Reading a nanobody interface on blasticidin-S deaminase

The target is a blasticidin-S deaminase from Alphaproteobacteria, possibly a single domain of the full protein, and the binder is a nanobody. All structures and binding outcomes here are computed predictions, not laboratory measurements.

Target sequence: MSPDDAALIEAATATLARHYRPLWHTIAAAIRGRDGRIWTGLHLGATVGRLSICAEAVALGRAILEGDGAIDTMVAVRHPKPDEAERTPAVVSPCGACREMILDFDPTAHVIVPSADGSGLRRVPATLLLPVPYRR

Starting design: EVQLVESGGGVVQPGGSLRLSCAASGSISSFLLMAWYRQAPGKQRELVALILSSGSIDSADSVKGRFTISRVNAKDTVYLQMNSLRPEDTALYYCYMIVLRGSRLPAYWGQGTLVTVSS

Co-folded model of the target and the binder:
């Protein structure tokens, strides 16, 4: 794992550590732009569930507003809910909606995801995660 | 299998200084961050300062300019230098570490060291 990818995971992890609030802020994300700057975001929980916003979208909004809008690499980390048997936070793959969003904004994006057997992490092209995206 | 041992707490007068230490042992070669948290009586545990494995640091607004986190590269030891102490800094101070294991981010806590700032 490269030093740049480790720094990105660290940024997401620190964001979660500072802001975790059960049910409201349970996922943090980090995006590294083409210029190497890192943008972080939090999952925004909501009482009306369909209004909840993925951490990846929040991070992307910051990258667009303040950075170059590129997604060189993205990562997300999740804290388990209070009622889950698993208590340990983890790096997670983006959900299907975020996979579409990533490709809409940067078709060359990479994402750090768990390996299939859960033993490690992989940096993969976003196209590998969604090989046949929705097209208009 | 990570153990964190804090030391350096004690009683100090307002305006005084203390230096807390946290020694880490065990499977720590993949640590992502270390931090200090504190918990005052009747309050929730709060983040005071953190240091990333890269060396980047951050601290809570309430302690900025007064508290400094640092790490000794040759030892797995993190320090919190606390200057200009106030009675509101009285708390039990905990060391905290997150490591990366596979895709998981296990966290470890020390048992705490008490800081009392006498009025």
């Amino acid at each position: 794992m490269s030093p740049d990818d480790a720094a990105l995971i660290e940024a997401a992890t620190a964001t979660l550590a500072r802001h975790y609030r059960p049910l409201w802020h349970t996922i943090a994300a980090a995006i590294r732009g083409r210029d190497g700057r890192i943008w972080t975001g939090l999952h925004l929980g909501a009482t009306v569930g369909r209004l909840s916003i993925c951490a990846e979208a929040v991070a992307l909004g910051r990258a667009i507003l303040e950075g170059d809008g590129a997604i060189d690499t993205m990562v997300a980390v999740r804290h388990p809910k209070p009622d889950e048997a698993e208590r340990t936070p983890a790096v997670v793959s983006p959900c299907g909606a975020c996979r579409e969003m990533i490709l809409d904004f940067d078709p060359t994006a990479h994402v750090i995801v768990p390996s299939a057997d859960g033993s490690g992490l992989r940096r993969v092209p976003a196209t590998l995660l969604l090989p046949v995206p929705y097209r208009r | 299998e990570v153990q964190l041992v804090e030391s350096g707490g004690g009683v100090v007068q307002p305006g005084g200084s203390l230096r807390l230490s946290c020694a880490a042992s065990g499977s720590i070669s993949s640590f992502l961050l270390m931090a200090w948290y504190r918990q005052a009586p009747g309050k929730q545990r709060e983040l005071v300062a953190l240091i990333l494995s890269s060396g980047s640091i951050d601290s809570a607004d309430s302690v900025k300019g007064r508290f400094t986190i640092s790490r000794v590269n040759a030892k797995d030891t993190v320090y919190l230098q606390m200057n200009s102490l106030r009675p509101e800094d009285t708390a039990l101070y905990y060391c905290y570490m997150i490591v990366l294991r596979g895709s998981r981010l296990p966290a470890y806590w020390g048992q705490g060291t008490l800081v009392t700032v006498s009025s």

Residues are numbered sequentially along each chain, not by an antibody scheme. The starting design grips two regions. On a target helix, CDR1 residues L32 and L33 cover E10, T13 and A14, and I98 of CDR3 also rests on T13. In CDR2, S53 hydrogen-bonds to target E10 and D58 forms a salt bridge with target R18, which binder L47 and L50 lie against. Framework Y37 hydrogen-bonds to the backbone of target A17.

The second region, mostly loops, belongs to CDR3. Binder L100 meets target L121, while binder residues 103 to 106 run along V77, P114 and the stretch from E86 to V91. Binder S103 and L105 make backbone-to-backbone hydrogen bonds with target V91 and P89, respectively. Each trial modifies the running best, which at first is this design.

Trial 1. From what the model says, L32I in CDR1 likely enhances binding. Isoleucine lies against target E10 and T13, just as leucine does, so the contacts alone do not explain the gain. It is equally hydrophobic but branches closer to the backbone, which may suit the helix surface better. L32I is carried forward.

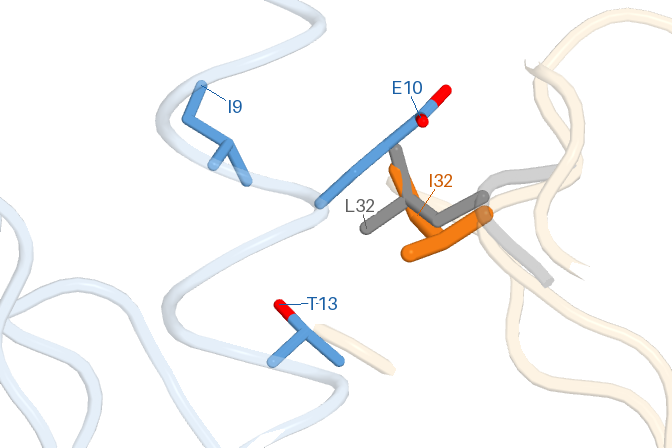
L32I beside target I9, E10 and T13, with the old side chain in gray, the new one in orange and target residues in blue. Only one of the repeated predictions is pictured each time, with dashes for its possible hydrogen bonds; some don't hold up in repeat predictions, and the text doesn't count them.

Trial 2. Our model suggests that L33F in CDR1, together with G102R in CDR3, hinders recognition of the target. Leucine 33 covers target T13 and A14, whereas the larger phenylalanine gives up T13 and lies over A14 and A17. Glycine 102 only grazes the target's G118 to L121 stretch, and arginine there rests against S119. A hydrogen bond from binder S54 to target E10, present in the running best, disappears. Either bulkier residue could be responsible, and neither is kept.

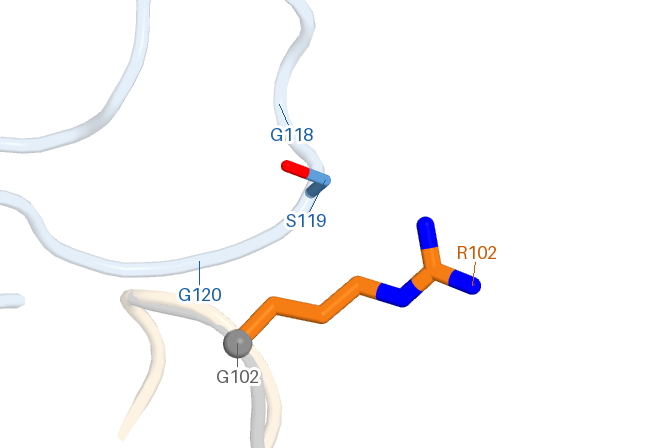
G102R with target G118, S119 and G120.

Trial 3. With D58T in CDR2 and R104G in CDR3, one would expect the variant to bind much more weakly than the running best. In that design, binder D58 pairs with target R18, and binder R104 pairs with target E86 while leaning on T88. Threonine makes no lasting contact, glycine merely brushes T88 to A90, and the S54 bond to target E10 is lost as well. Removing complementary charges from both regions plausibly explains the drop, though the separate costs are unknown. Both changes are discarded.

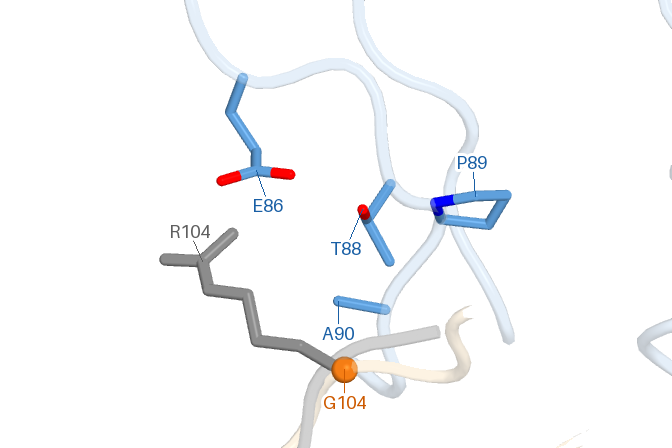
R104G with target E86, T88, P89 and A90.

Trial 4. Relative to the running best, the CDR3 pair S103A and L105I seems, in the prediction, to strongly disfavor complex formation. Locally, little is lost. Alanine retains the backbone bond to target V91 and the contact with P114, and isoleucine keeps leucine's partners and adds V91. However, neighboring binder R104 no longer lies against target E86 and T88, and S54 loses its bond to E10. Branching near the backbone at 105 may shift the loop, but this trial cannot separate the changes. The running best stands.

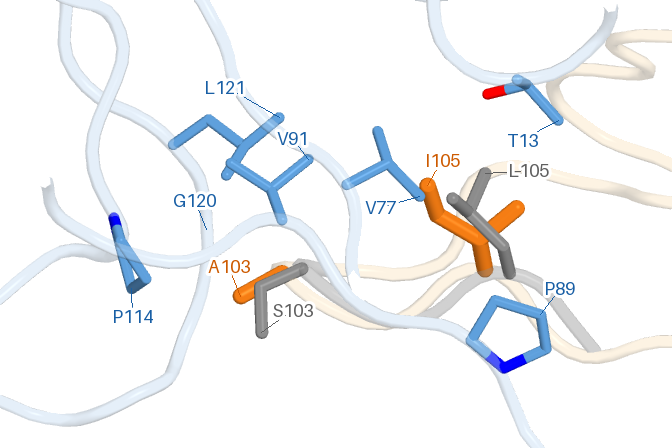
L105I and S103A with target T13, V77, P89, V91, P114, G120 and L121.

Trial 5. Note on L33D in CDR1 with L100D in CDR3: the pair greatly weakens predicted affinity. The model cannot place this binder reliably, so there are no new contacts to read. In the running best, L33 covers target T13 and A14, and L100 touches target M1 and L121. These partners offer no positively charged side chain to compensate for burying an aspartate, which is a likely reason for the result. Both leucines stay.

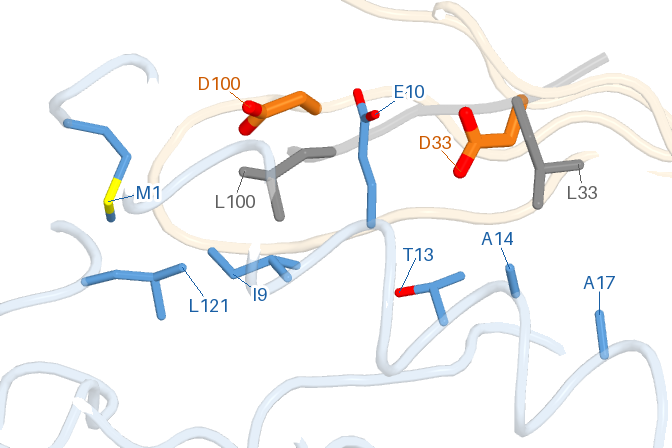
L33D and L100D with target M1, I9, E10, T13, A14, A17 and L121.

Trial 6. According to the model, I98N with G102I, both in CDR3, likely diminishes binding. Isoleucine 98 sits against target T13, but the polar asparagine hardly reaches it. Isoleucine at 102 skims target G118 to L121 no more closely than glycine does, and binder L105 loses touch with target A90. The pair appears to give up nonpolar contact and gain nothing in return, so it is dropped.

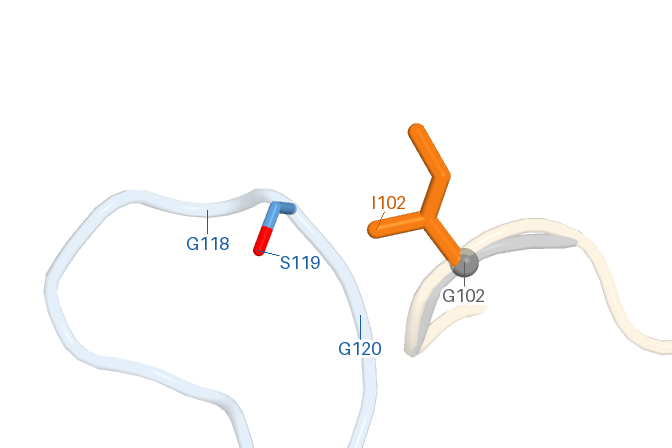
G102I with target G118, S119 and G120.

Trial 7. Our model suggests that S56G in CDR2, combined with R104K in CDR3, enhances recognition of the target. Position 56 has no stable contact as either serine or glycine. Lysine preserves the positive charge at 104, the salt bridge to target E86 and the contact with T88. Binder S54 adds a backbone hydrogen bond to target E10. Glycine may let CDR2 settle closer to the helix, although neither change is tested alone. Both enter the running best.

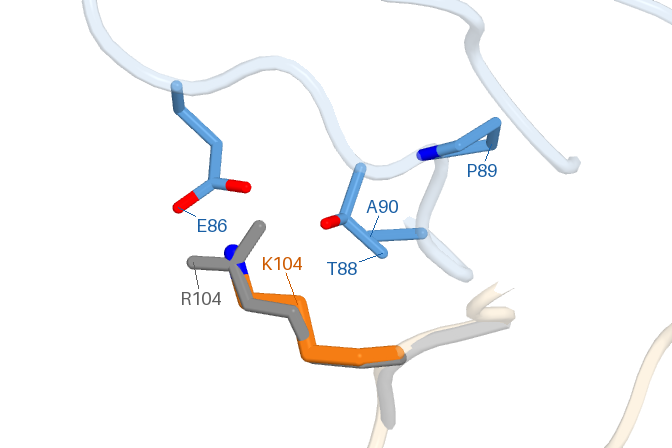
R104K with target E86, T88, P89 and A90.

Trial 8. One would expect the variant carrying S54D in CDR2 and G102A in CDR3 to bind far more weakly than the running best. Serine 54 hydrogen-bonds to target E10 through both side chain and backbone, whereas aspartate puts a negative charge beside that glutamate. Alanine 102, like glycine, only skirts target G118 to L121. Binder L50 and L52 lose their contacts with target R18 and E10, respectively, and K104 loses its salt bridge to E86. Charge repulsion is the most apparent explanation, though alanine may contribute. Neither change is retained.

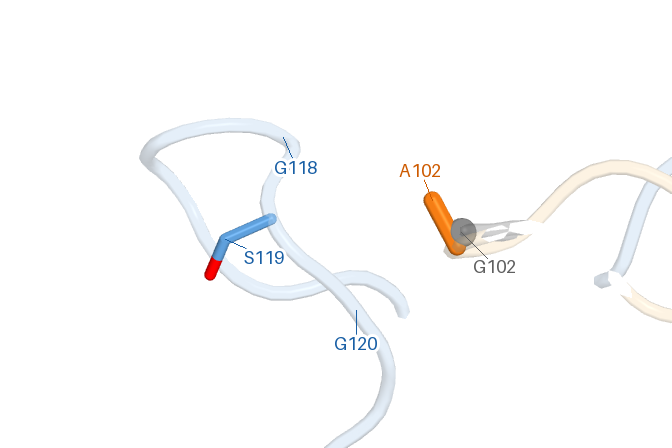
G102A with target G118, S119 and G120.

Trial 9. Relative to the running best, L100N in CDR3 is predicted to disfavor complex formation sharply. Leucine rests against target M1 and L121, while asparagine holds no consistent contact. Binder Y37 gains a hydrogen bond to the backbone of target A17, and D58 lies more closely against R18, but these evidently do not compensate. This single change suggests that position 100 needs a hydrophobic side chain, in agreement with trial 5. L100 remains.

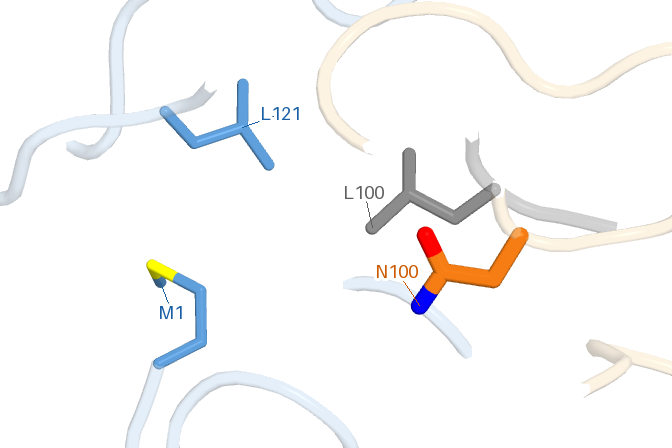
L100N with target M1 and L121.

Trial 10. Note on P106Y in CDR3: it lowers predicted affinity by a large margin. Proline sits against target T88, which tyrosine scarcely touches despite its size. CDR2 contacts also rearrange: L52 gains target A14, S53 a backbone bond to E10 and D58 closer contact with R18, while L50 leaves R18 and S54 loses its bonds to E10. Proline restricts the backbone, so it may hold CDR3 in a shape that positions the whole binder. It is kept.

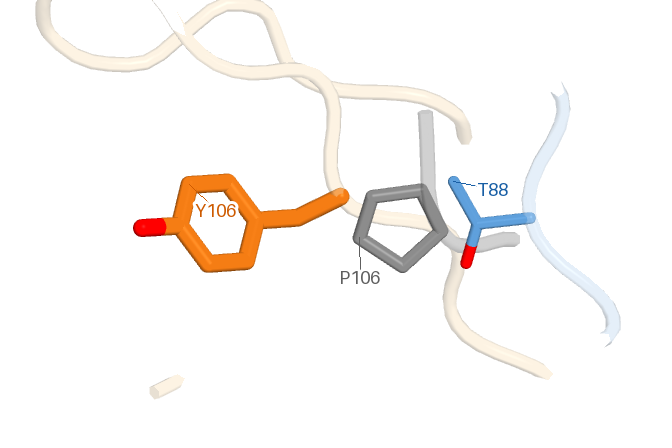
P106Y with target T88.

Trial 11. From what the model says, I98F in CDR3 likely diminishes binding a great deal. Both residues lie against target T13, so the contacts do not account for the loss. One possibility is that the space beside the helix fits a compact aliphatic group but not an aromatic ring. I98 stays.

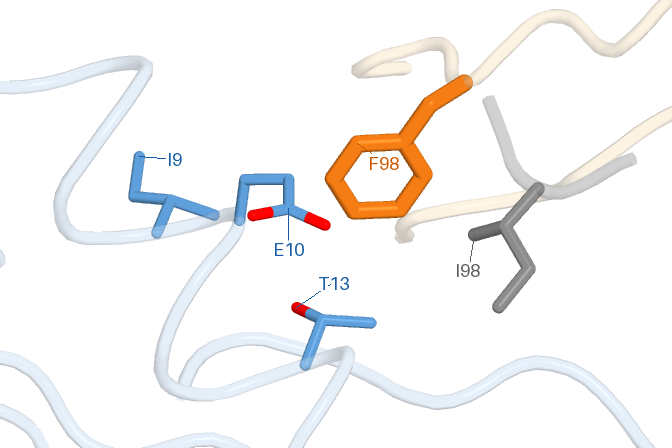
I98F with target I9, E10 and T13.

Trial 12. Our model suggests that S103A with A107E, both in CDR3, improves recognition of the target. Alanine 103 keeps serine's backbone bond to target V91 and its contact with P114. At 107, where alanine has no regular partner, glutamate hydrogen-bonds to target H79 and lies against P89. Binder S53 gains a backbone bond to target E10 and D58 draws against R18, although K104 loses its salt bridge to E86. The longer reach of glutamate is a plausible source of the gain, but it is not isolated. Both changes are carried forward. Since S103A also appears in trial 4, suspicion there shifts toward L105I.

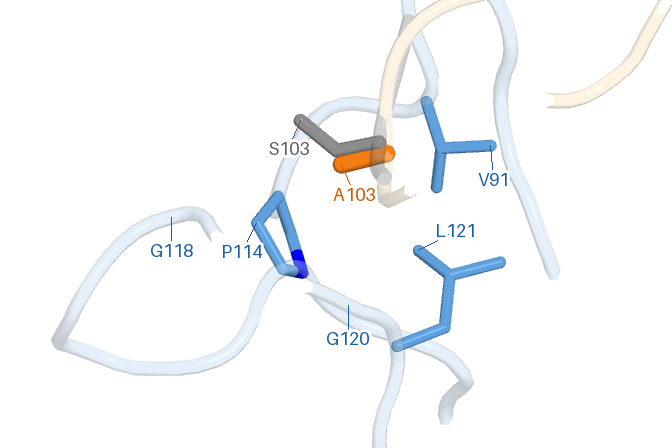
S103A with target V91, P114, G118, G120 and L121.

Trial 13. One would expect the CDR2 variant S53R to bind about as tightly as the running best. Serine hydrogen-bonds to target E10 through its side chain and backbone. Arginine could in principle form a salt bridge with that glutamate, yet it makes only glancing contact. Opposite charges nearby do not guarantee a pair, and the change is not adopted.

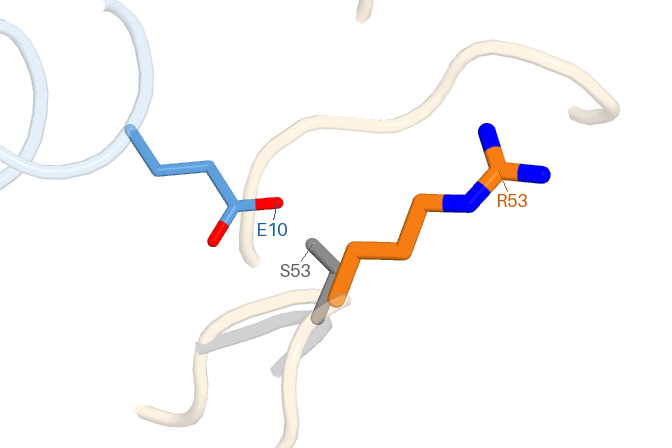
S53R with target E10.

Trial 14. Relative to the running best, S53A seems to leave predicted complex formation essentially unaffected. Alanine also gives up serine's hydrogen bonds and has little contact with target E10. Together with trial 13, this suggests that those bonds are dispensable, perhaps because binder S54 still engages the same glutamate. The running best keeps S53.

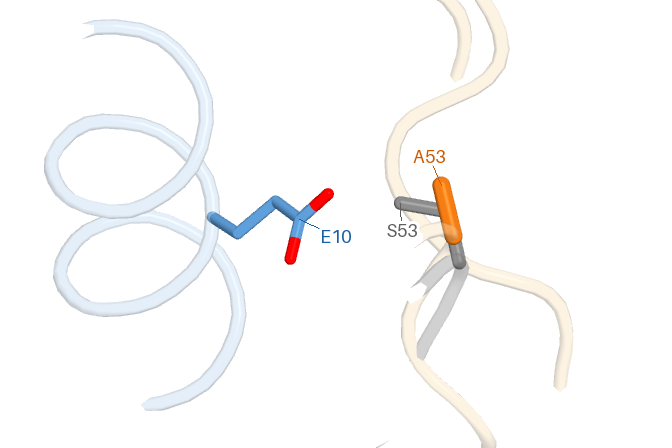
S53A with target E10.

Trial 15. Note on I98V with L100F, both in CDR3: the pair leaves predicted affinity about as it is. Valine maintains the contact with target T13. Phenylalanine keeps target M1 but trades L121 for A6 and I9. Elsewhere, binder Y37 bonds to the backbone of target A17, L105 reaches I9, and E107 lies against H79. Both positions remain hydrophobic, which may explain the tolerance, although opposing effects could be canceling. The pair is not carried forward.

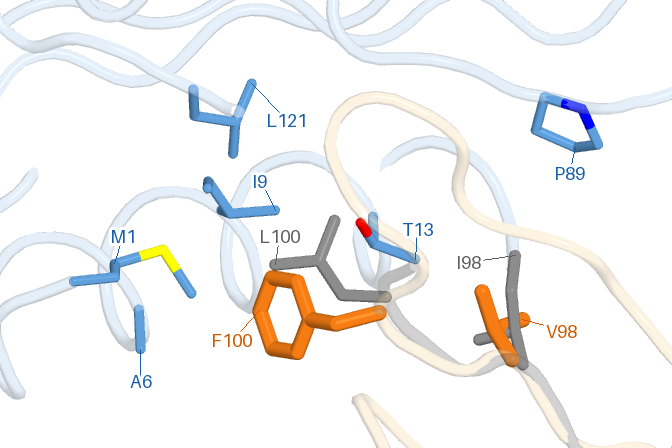
L100F and I98V with target M1, A6, I9, T13, P89 and L121.

Trial 16. By the model's account, G102Y with L105Q, both in CDR3, likely diminishes binding severely. Tyrosine lies on target S119 and G120, which glycine only brushes. Glutamine keeps leucine's contacts with target V77 and P89, including the backbone bond, and exchanges A90 for a hydrogen bond to T13. Binder L52 loses its contact with target E10, S53 its backbone bond to E10, and E107 its bond to H79. An amide may be a poor match for the largely nonpolar site at 105, or tyrosine may displace the loop. Both are set aside.

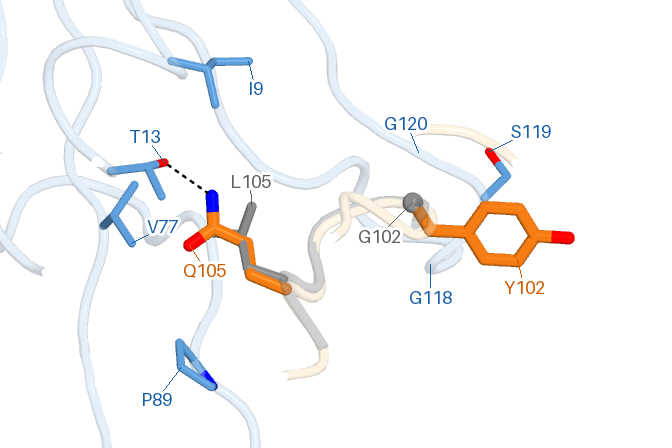
L105Q and G102Y with target I9, T13, V77, P89, G118, S119 and G120.

Trial 17. Our model suggests that L100F with P106I, both in CDR3, greatly hinders recognition of the target. No trustworthy arrangement of the complex emerges, so we cannot say what replaces L100 on target M1 and L121, or P106 on T88. L100F is tolerated alongside I98V in trial 15, whereas replacing proline alone is costly in trial 10. The loss of proline is therefore the likelier cause. The running best is unchanged.

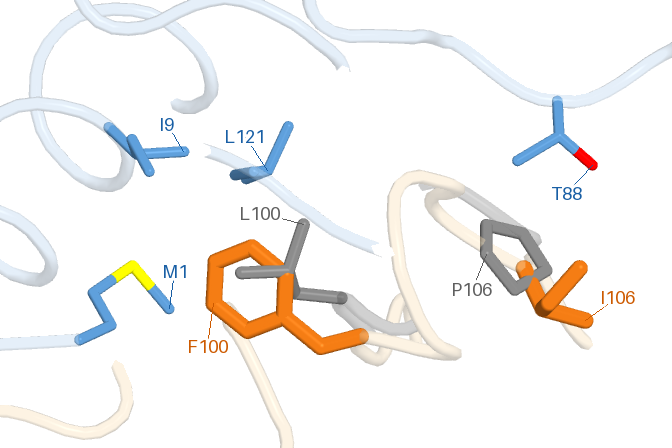
L100F and P106I with target M1, I9, T88 and L121.

The best design overall is the one from trial 12, carrying L32I, S56G, S103A, R104K and A107E. It is predicted to bind far better than the starting design, and the model is confident in its interface.

Final design: EVQLVESGGGVVQPGGSLRLSCAASGSISSFILMAWYRQAPGKQRELVALILSSGGIDSADSVKGRFTISRVNAKDTVYLQMNSLRPEDTALYYCYMIVLRGAKLPEYWGQGTLVTVSS

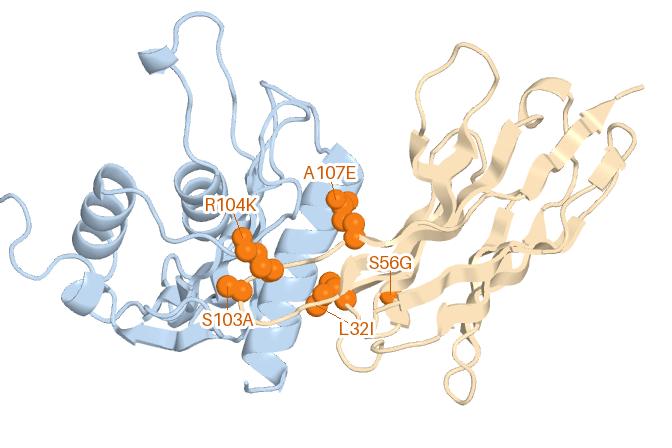
The whole final complex, with the target in pale blue, the binder in pale orange and side chains that differ from the start as orange spheres.

What does this target want from a binder? Along its helix, the predictions favor aliphatic side chains over E10, T13 and A14: isoleucine at binder position 32, leucine at 33, and a compact residue such as isoleucine or possibly valine at 98. They also favor a hydrogen-bond donor at 54 for target E10 and an acid at 58 for target R18. Position 53 is more permissive, and glycine at 56 accompanies a predicted gain.

In CDR3, the predictions favor a sizable hydrophobic residue at 100 beside target M1, leucine at 105 against V77, P89 and A90, and proline at 106 against T88. A small residue at 103 is compatible with the backbone bond to target V91. The best design also has lysine at 104, resting on target T88 without a salt bridge, and glutamate at 107, reaching H79.

The predictions argue most directly against asparagine at 100, phenylalanine at 98 and tyrosine at 106, each tested alone. Paired changes also caution against an acid facing target E10, aspartates on the nonpolar patches, removing the charges at 58 and 104 together, and replacing L105. Every variant that replaces G102 is predicted to bind more weakly, but each carries another change, so keeping that glycine is a precaution rather than an established requirement.